# Mutating a nanobody against a bacterial SCP domain

An arginine on a helix of the target meets both CDR1 and CDR2 of the starting nanobody, while CDR3 lies along a nearby strand. The target is an SCP domain-containing protein from the Terrabacteria group, possibly just one domain of it.

Target sequence: MLALTNAARAQGQTCGTTTFPAVGALTYNAALEQAAQGHAADMAAKNYFSHTSQDGRDFSARITATGYKWYTIGENIAAGQTTPETVVAGWLKSEGHCRNIMNGSFKELGVGYAANASSSYRTYWVQDFGAR

Starting nanobody: QVQLQESGGGLVQAGGSLRLSCAASGRTFSINIMGWFRQAPGKEREFVAAVDLYDDSTYNADSVKGRFTISRDNAKNTVSLQMNSLKPEDTAVYYCAAASAFSTRLDRYDYWGQGTQVTVSS

Computed backbone of the complex, before any changes:
Amino acid sequence: MLALTNAARAQGQTCGTTTFPAVGALTYNAALEQAAQGHAADMAAKNYFSHTSQDGRDFSARITATGYKWYTIGENIAAGQTTPETVVAGWLKSEGHCRNIMNGSFKELGVGYAANASSSYRTYWVQDFGAR
Amino acid sequence: QVQLQESGGGLVQAGGSLRLSCAASGRTFSINIMGWFRQAPGKEREFVAAVDLYDDSTYNADSVKGRFTISRDNAKNTVSLQMNSLKPEDTAVYYCAAASAFSTRLDRYDYWGQGTQVTVSS
């Protein structure tokens, strides 16, 4: 997901009706990945799809719990897609997700993926964006 | 180039409820986040809650979690803060704010409303 996200950021994108210019590449961050992977796994295991965990935490609380010292963050979630290519393409077609991908305020990315054949969507994908 | 207009402040007894609204106008395509900060007398302005205008992700300060709910209204670029179980400590001027990305820091918000007074009597 990182390489596909950076390929999209390297080109201008139209998110809904707003055109965004190319922005800098994101760098991998292990703490953001810990938060993203934990949330993907939780959604798959507990069969829900939300930015808010069932314990009431929003993603800012999940990211803060890793020790990541941020001044800004964002999150994209998706469910049901079977490949990273389809998930990133789907996000780019969704105005809000596209705006997060093309947001120049973010400098780092962590990604998460989980599958559960017994869950409603079977696959769960997370991008956690941040800057420190 | 974004104007924010708050409404709904007032006086309420402890344990009561109040609903604040904020409408954004102007070049609203430049903002992704709308939210609320508050400033009690003699204290620093502090983050209360925010919502993403495009995916409805919400954020709440720990001090108001479970009591305050932020939501996007049906009206475009309008957000509401439902404040339940109000305490005298919630007395403050509440400011609507907008930004391109979520933060709890004042300096990351480019646009501000004039503020609305909320007073909670004991």

Numbering runs sequentially along each chain, not by an antibody scheme. All structures and binding effects here are model predictions, and experiments might show otherwise. Each round mutates the reference, the best nanobody so far.

## Round 1: Y54K, S100D, T104H

In CDR2, Tyr54 rests against the target's Glu95, Gly96 and Arg99, hydrogen-bonding to the arginine. In CDR3, Ser100's backbone bonds to target Asn103, and Thr104 grazes target Trp70. Do these mutations improve predicted recognition?

No, it worsens sharply, and no reliable pose emerges. Lysine beside Arg99 may be repelled, but no mutation is isolated.

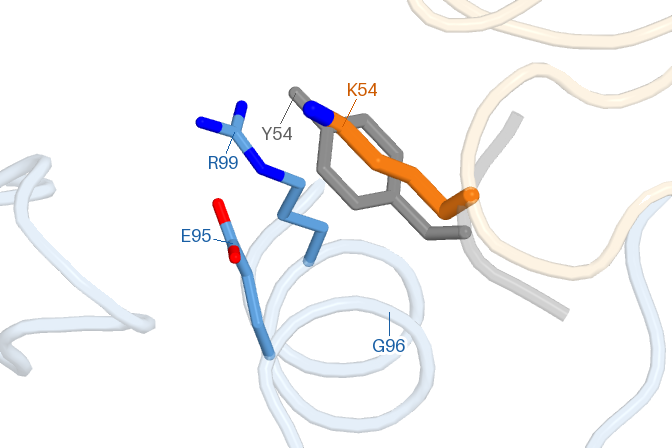
Y54K by Glu95, Gly96 and Arg99, with the old side chain gray, the new one orange and target residues blue. Throughout, dashed lines are the polar contacts of just the one model drawn; the discussion ignores those that don't recur across predictions.

## Round 2: Y54H, A101E, S103A

Tyr54 leans on the target's helix. In CDR3, Ala101 contacts target Phe106, and Ser103 hydrogen-bonds to target Tyr71's backbone. Would these mutations tighten or loosen the modelled grip?

Loosen it greatly, leaving the pose uncertain. Losing Ser103's hydroxyl or placing a charge against Phe106 could each contribute.

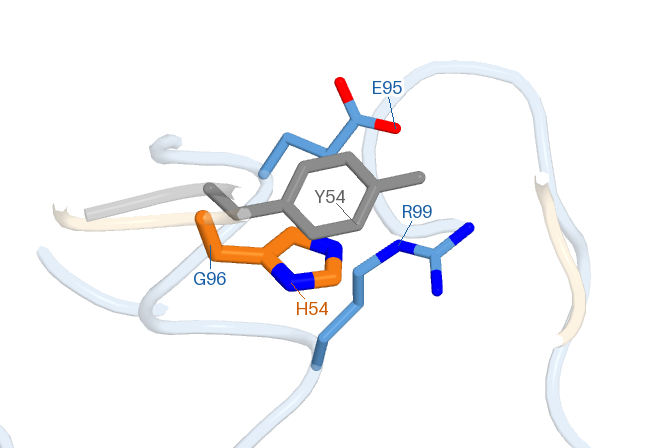
Y54H overlaid on the reference pose, near target Glu95, Gly96 and Arg99.

## Round 3: R108I

Arg108 in CDR3 lies against target Tyr71. In which direction does R108I shift predicted affinity?

Neither; it is likely unchanged, and the reference stays. Isoleucine also contacts Tyr71, suggesting that nonpolar surface suffices here.

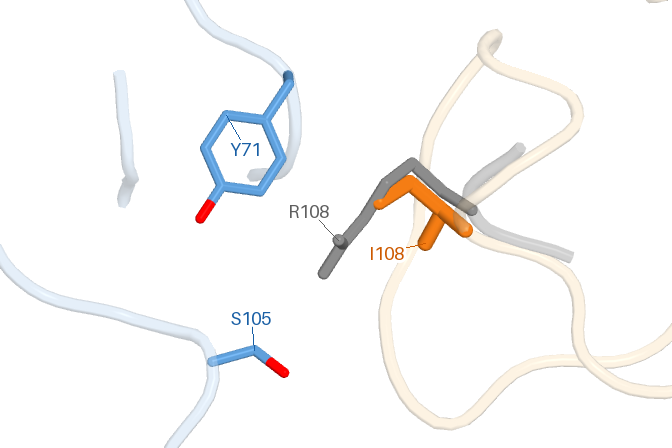
R108I with target Tyr71 and Ser105.

## Round 4: D55L, F102T, S103F

Asp55 in CDR2 skims the target's His51, Glu75 and Asn100. Phe102 in CDR3 contacts target Trp70 and Ile73, its backbone bonding to Thr72 and Ile73. Ser103 bonds to target Tyr71. Do these mutations damage the modelled interface?

Yes, binding likely suffers badly, with no dependable pose. Losing Phe102's ring or crowding position 103 might be responsible.

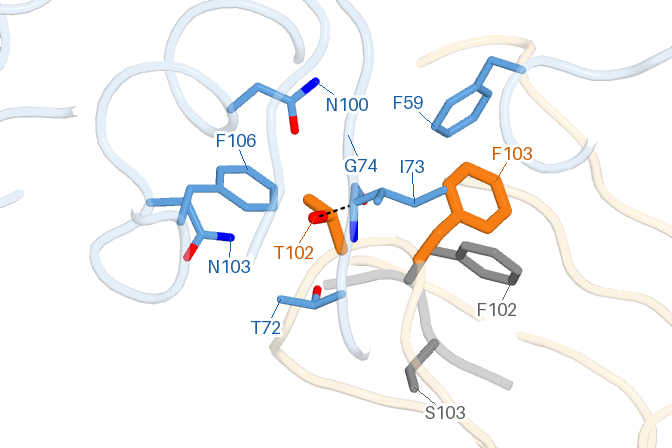
F102T and S103F amid target Phe59, Thr72, Ile73 and Phe106.

## Round 5: D52G, D55R, S103D

CDR2's Asp52 and Asp55 both brush target Asn100, while Ser103 bonds to target Tyr71. True or false: these mutations would boost predicted affinity?

False; it falls steeply, and the pose is unresolved. Aspartate cannot donate a hydrogen bond as serine can, which is one possible cause.

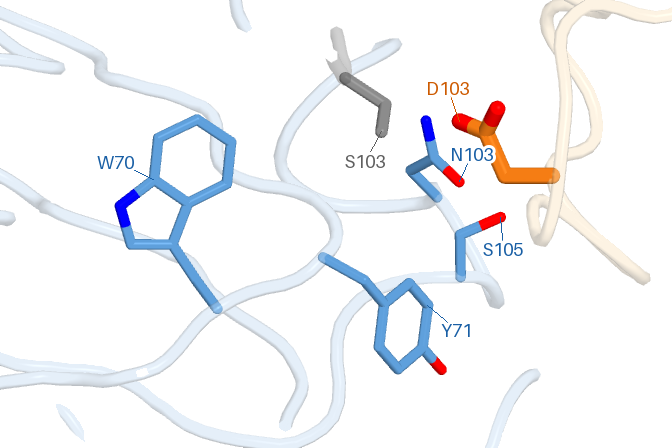
S103D overlaid on the reference pose, near target Trp70 and Tyr71.

## Round 6: T58S, Y59W, F102I

In CDR2, Thr58 grazes target Thr52 and Asp58, and Tyr59 contacts target Phe59. Phe102 lies against target Trp70 and Ile73. Is this variant predicted to bind less well than the reference?

No, about as well, so the reference stays. Trp59 keeps the Phe59 contact and bonds to target Ser60. Ile102 retains the backbone bonds and Ile73 contact but leaves Trp70, which binder Thr104 now meets. Gains and losses may cancel.

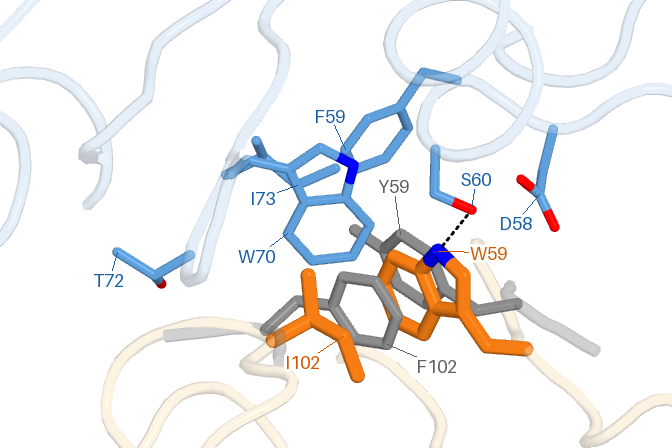
F102I and Y59W with target Phe59, Ser60, Trp70 and Ile73.

## Round 7: Y54D

Tyr54 covers the target's Glu95, Gly96 and Arg99. Does Y54D improve predicted recognition?

No, this mutation alone makes it far worse and leaves no trustworthy pose. Aspartate might pair with Arg99, but it probably cannot replace the ring's broad contact and may repel Glu95.

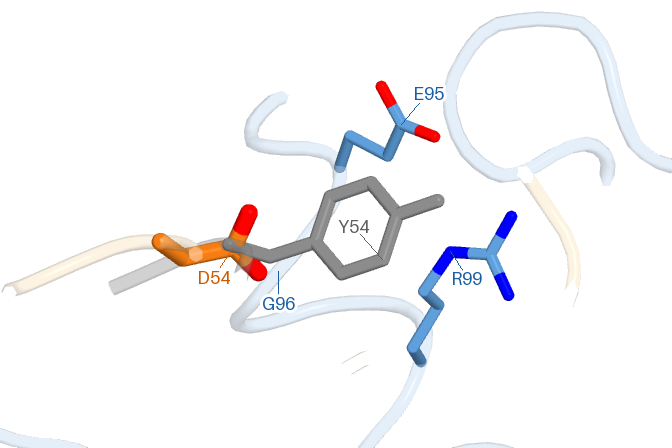
Y54D beside target Glu95, Gly96 and Arg99.

## Round 8: F29L, Y54H, Y59F

Phe29 in CDR1 bonds through its backbone to target Arg99, Tyr54 also bonds to Arg99, and Tyr59 meets target Phe59. Would these mutations tighten or loosen the modelled grip?

Loosen it. Leu29 keeps the backbone bond, and the new Phe59 contacts the target's Asp58, Phe59 and Ser60. His54 still covers the helix but lacks the Arg99 bond, and binder Ser57 loses its bond to target His51. The missing Arg99 bond is a plausible, unproven cause.

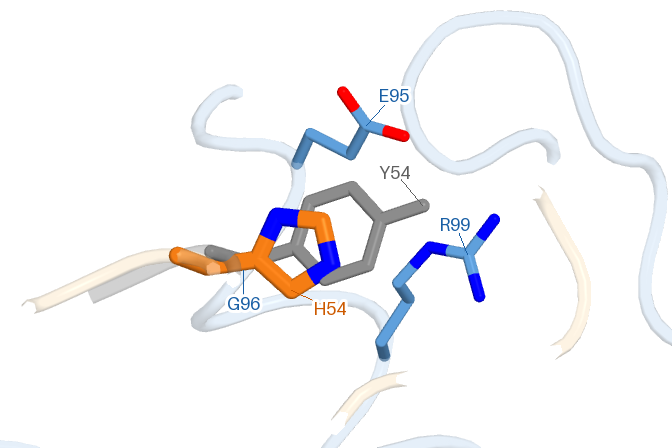
Y54H against target Glu95, Gly96 and Arg99.

## Round 9: S103N

Ser103 hydrogen-bonds to the backbone of target Tyr71. Which way does S103N move predicted affinity?

Far downward, with no credible pose. Asparagine can also donate hydrogen bonds, so serine's small size and exact reach probably matter. That would fit the earlier alanine, phenylalanine and aspartate variants too.

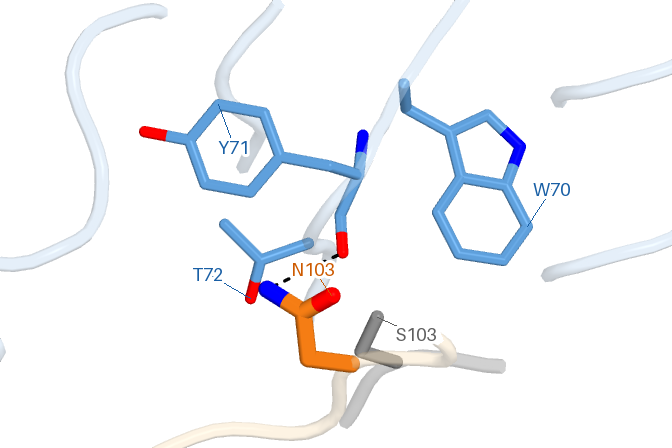
S103N beside target Trp70, Tyr71 and Thr72.

## Round 10: Y59A

Tyr59 presses against target Phe59. Does Y59A damage the modelled interface?

No, it likely benefits binding and becomes the reference. Ala59 only brushes target Asp58 and Ser60, but binder Phe102 now reaches target Phe59. As with the other position 59 variants, binder Asp55 gains contact with target His51 while Ser57 loses its bond there. Removing the ring may let CDR3 settle closer.

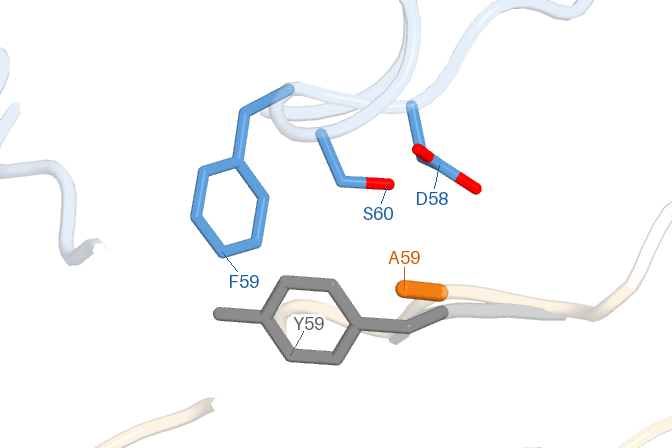
Y59A near target Asp58, Phe59 and Ser60.

## Round 11: S57D, F102Y, R105W

Ser57 in CDR2 contacts target His51. Phe102 nestles among the target's Phe59, Ser60, Trp70 and Ile73, and CDR3's Arg105 lies on target Tyr71. True or false: these mutations would raise predicted affinity?

False; it plunges, and the pose becomes unreliable. An added hydroxyl may not suit Phe102's largely nonpolar niche, though either other mutation could be responsible.

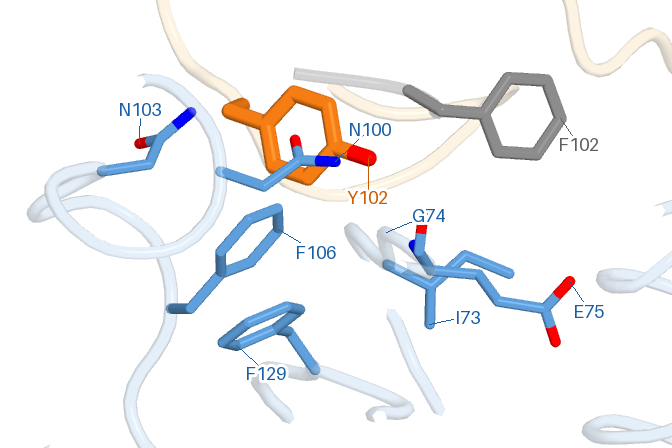
F102Y overlaid on the reference pose, near target Ile73, Gly74 and Phe106.

## Round 12: S30I, D52E, T58I

Ser30 in CDR1 grazes target Arg99, Asp52 grazes target Asn100, and Thr58 grazes target Asp58 and Phe59. Is this variant expected to bind less well than the reference?

No, better, and all three mutations carry forward. Ile30 makes no lasting contact, Glu52 also brushes target Gly74, and Ile58 also brushes target Thr52. These light touches hardly explain the gain, though Tyr54's bond to target Arg99, absent after Y59A, returns.

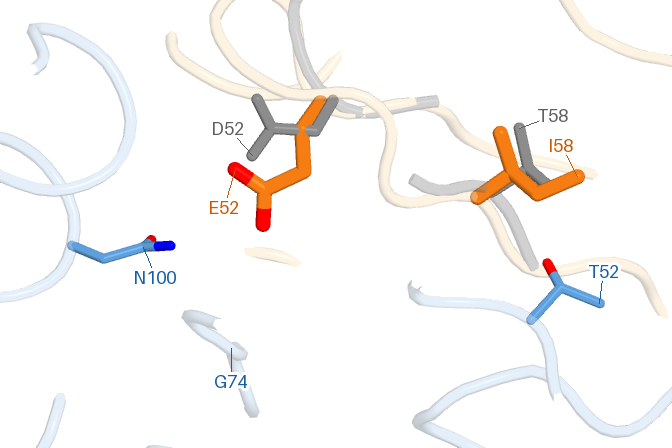
T58I and D52E with target Thr52, Gly74 and Asn100.

## Round 13: D55L, S57I, T104K

Asp55 now hydrogen-bonds to target His51, Ser57 contacts target His51 and Phe59, and Thr104 skims target Trp70. Do these mutations improve predicted recognition?

Yes, and this variant becomes the reference. Leu55 lies against target Gly96 and His97, Ile57 keeps both neighbours, and Lys104 rests on Trp70. Binder Lys65 gains a bond to target Gly56's backbone, and Arg108 one to target Ser105. Added nonpolar contact probably helps, but the credit cannot be divided.

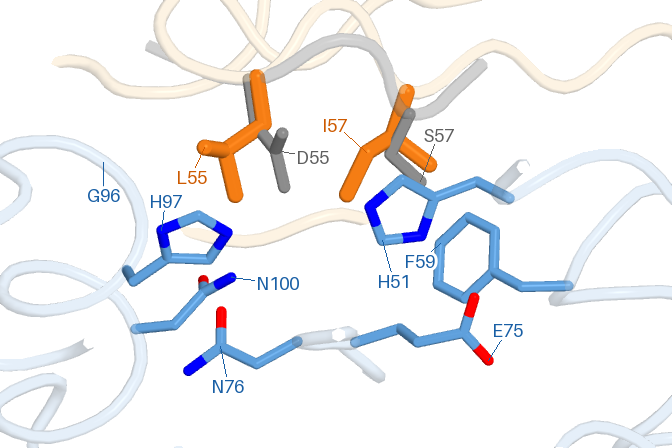
D55L and S57I among target His51, Phe59, Gly96 and His97.

## Round 14: I30R, L55F, R105L

Ile30 now grazes target Arg99, Leu55 contacts target Gly96 and His97, and Arg105 lies on target Tyr71. Would these mutations tighten or loosen the modelled grip?

Loosen it considerably. Each new residue keeps its predecessor's partners, and Tyr54 and Lys104 even gain bonds. However, Phe102 loses target Ser60 and Trp70, and Lys65 loses target Gly56. The bulkier Phe55 might shift the nanobody, or Arg30 might repel Arg99.

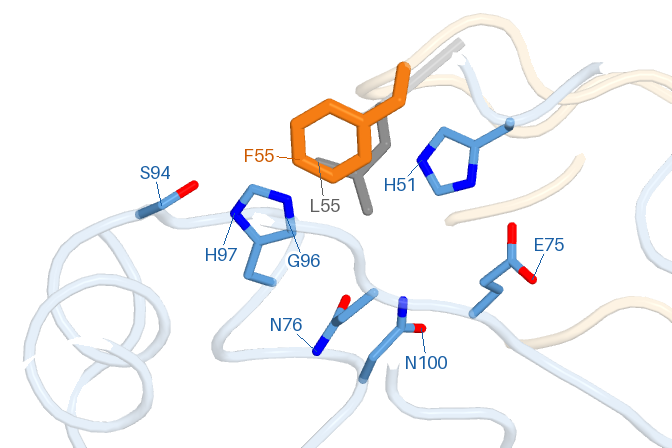
L55F with target His51, Gly96 and His97.

## Round 15: S100T, F102V, K104S

Ser100's backbone bonds to target Asn103, Phe102 fills its niche, and Lys104 rests on target Trp70. Where do these mutations send predicted affinity?

Steeply downward. The backbone bonds at positions 100 and 102 survive, but Val102 loses target Ser60, Ser104 only skims Trp70 and Tyr71, and Lys65 loses its bond. The shorter side chains probably cover too little surface.

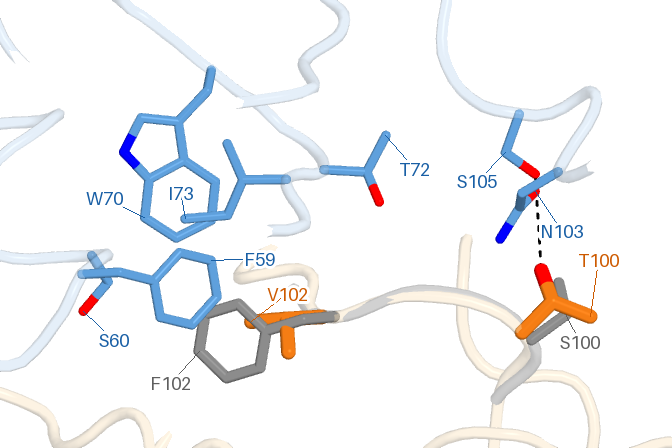
F102V and S100T with target Phe59, Trp70, Ile73 and Asn103.

## Round 16: L55D, A101P, K104Q

Leu55 meets target Gly96 and His97, Ala101 target Phe106, and Lys104 target Trp70. Do these mutations damage the modelled interface?

Yes, binding likely suffers severely, and no firm pose remains. Earlier references held a pose with Asp55 and without Lys104, so proline distorting CDR3 is a reasonable suspect.

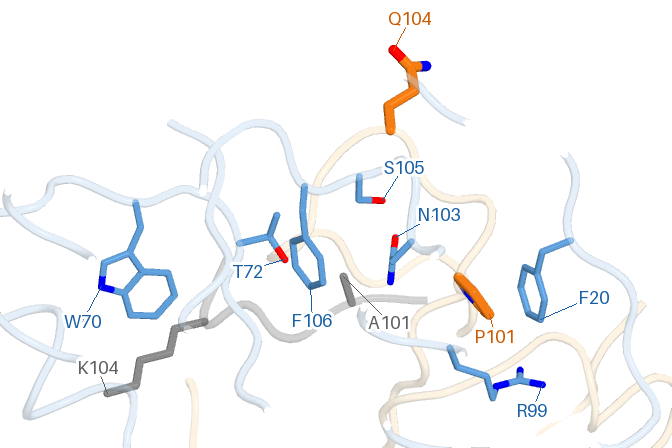
A101P and K104Q overlaid on the reference pose, near target Trp70, Asn103 and Phe106.

## Round 17: I31V

Ile31 in CDR1 lightly touches target Arg99. True or false: I31V would boost predicted affinity?

False; it stays about level, and the reference stands. Valine makes the same glancing contact, so the lost methyl group probably contributes little.

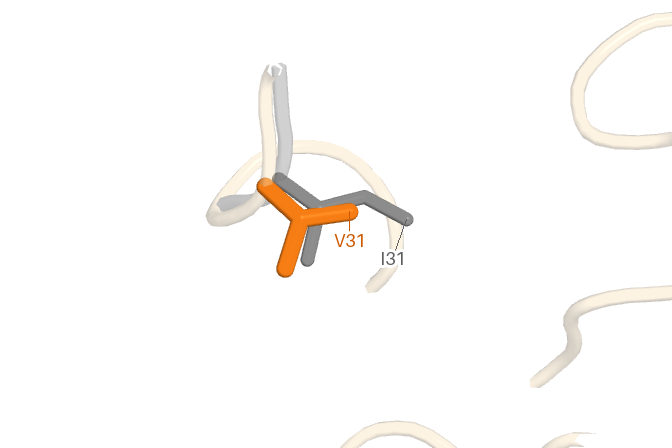
I31V, with no target residue close enough to be drawn.

## What this target wants from a binder

The best design comes from round 13 and is predicted to bind far better than the start, with a confidently modelled interface. It carries S30I, D52E, D55L, S57I, T58I, Y59A and T104K, and its framework Lys76 forms a salt bridge with target Glu95.

Final nanobody: QVQLQESGGGLVQAGGSLRLSCAASGRTFIINIMGWFRQAPGKEREFVAAVELYLDIIANADSVKGRFTISRDNAKNTVSLQMNSLKPEDTAVYYCAAASAFSKRLDRYDYWGQGTQVTVSS

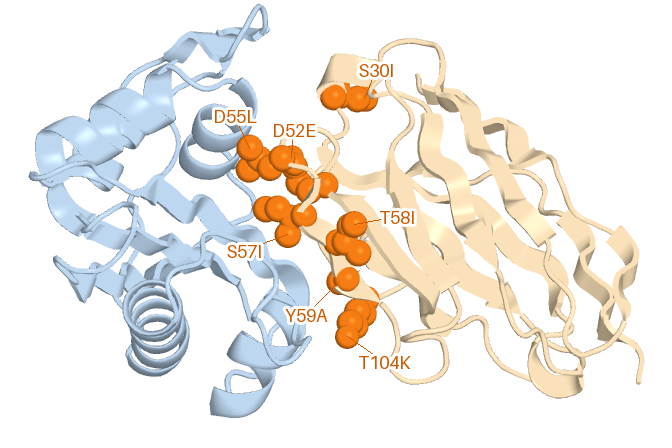
The final complex, with the target pale blue, the nanobody pale orange and side chains that differ from the start as orange spheres.

The predictions favor two anchors. One is binder Tyr54, whose ring covers the target's helix and which bonds to Arg99. The other is CDR3 along the target's strand, with small Ser103 bonding to Tyr71's backbone and a large hydrophobic residue at 102 pairing with Ile73.

Around these, they favor alanine at binder position 59 and, as a group, aliphatic side chains at 55 and 57 with lysine at 104 against target Trp70. Positions 31 and 108 tolerate the aliphatic swaps tried.

The predictions argue most directly against aspartate at 54 and asparagine at 103. Other replacements at those positions, glutamate or proline at 101, and threonine, valine or tyrosine at 102 also look best avoided, though they were only tried alongside other mutations.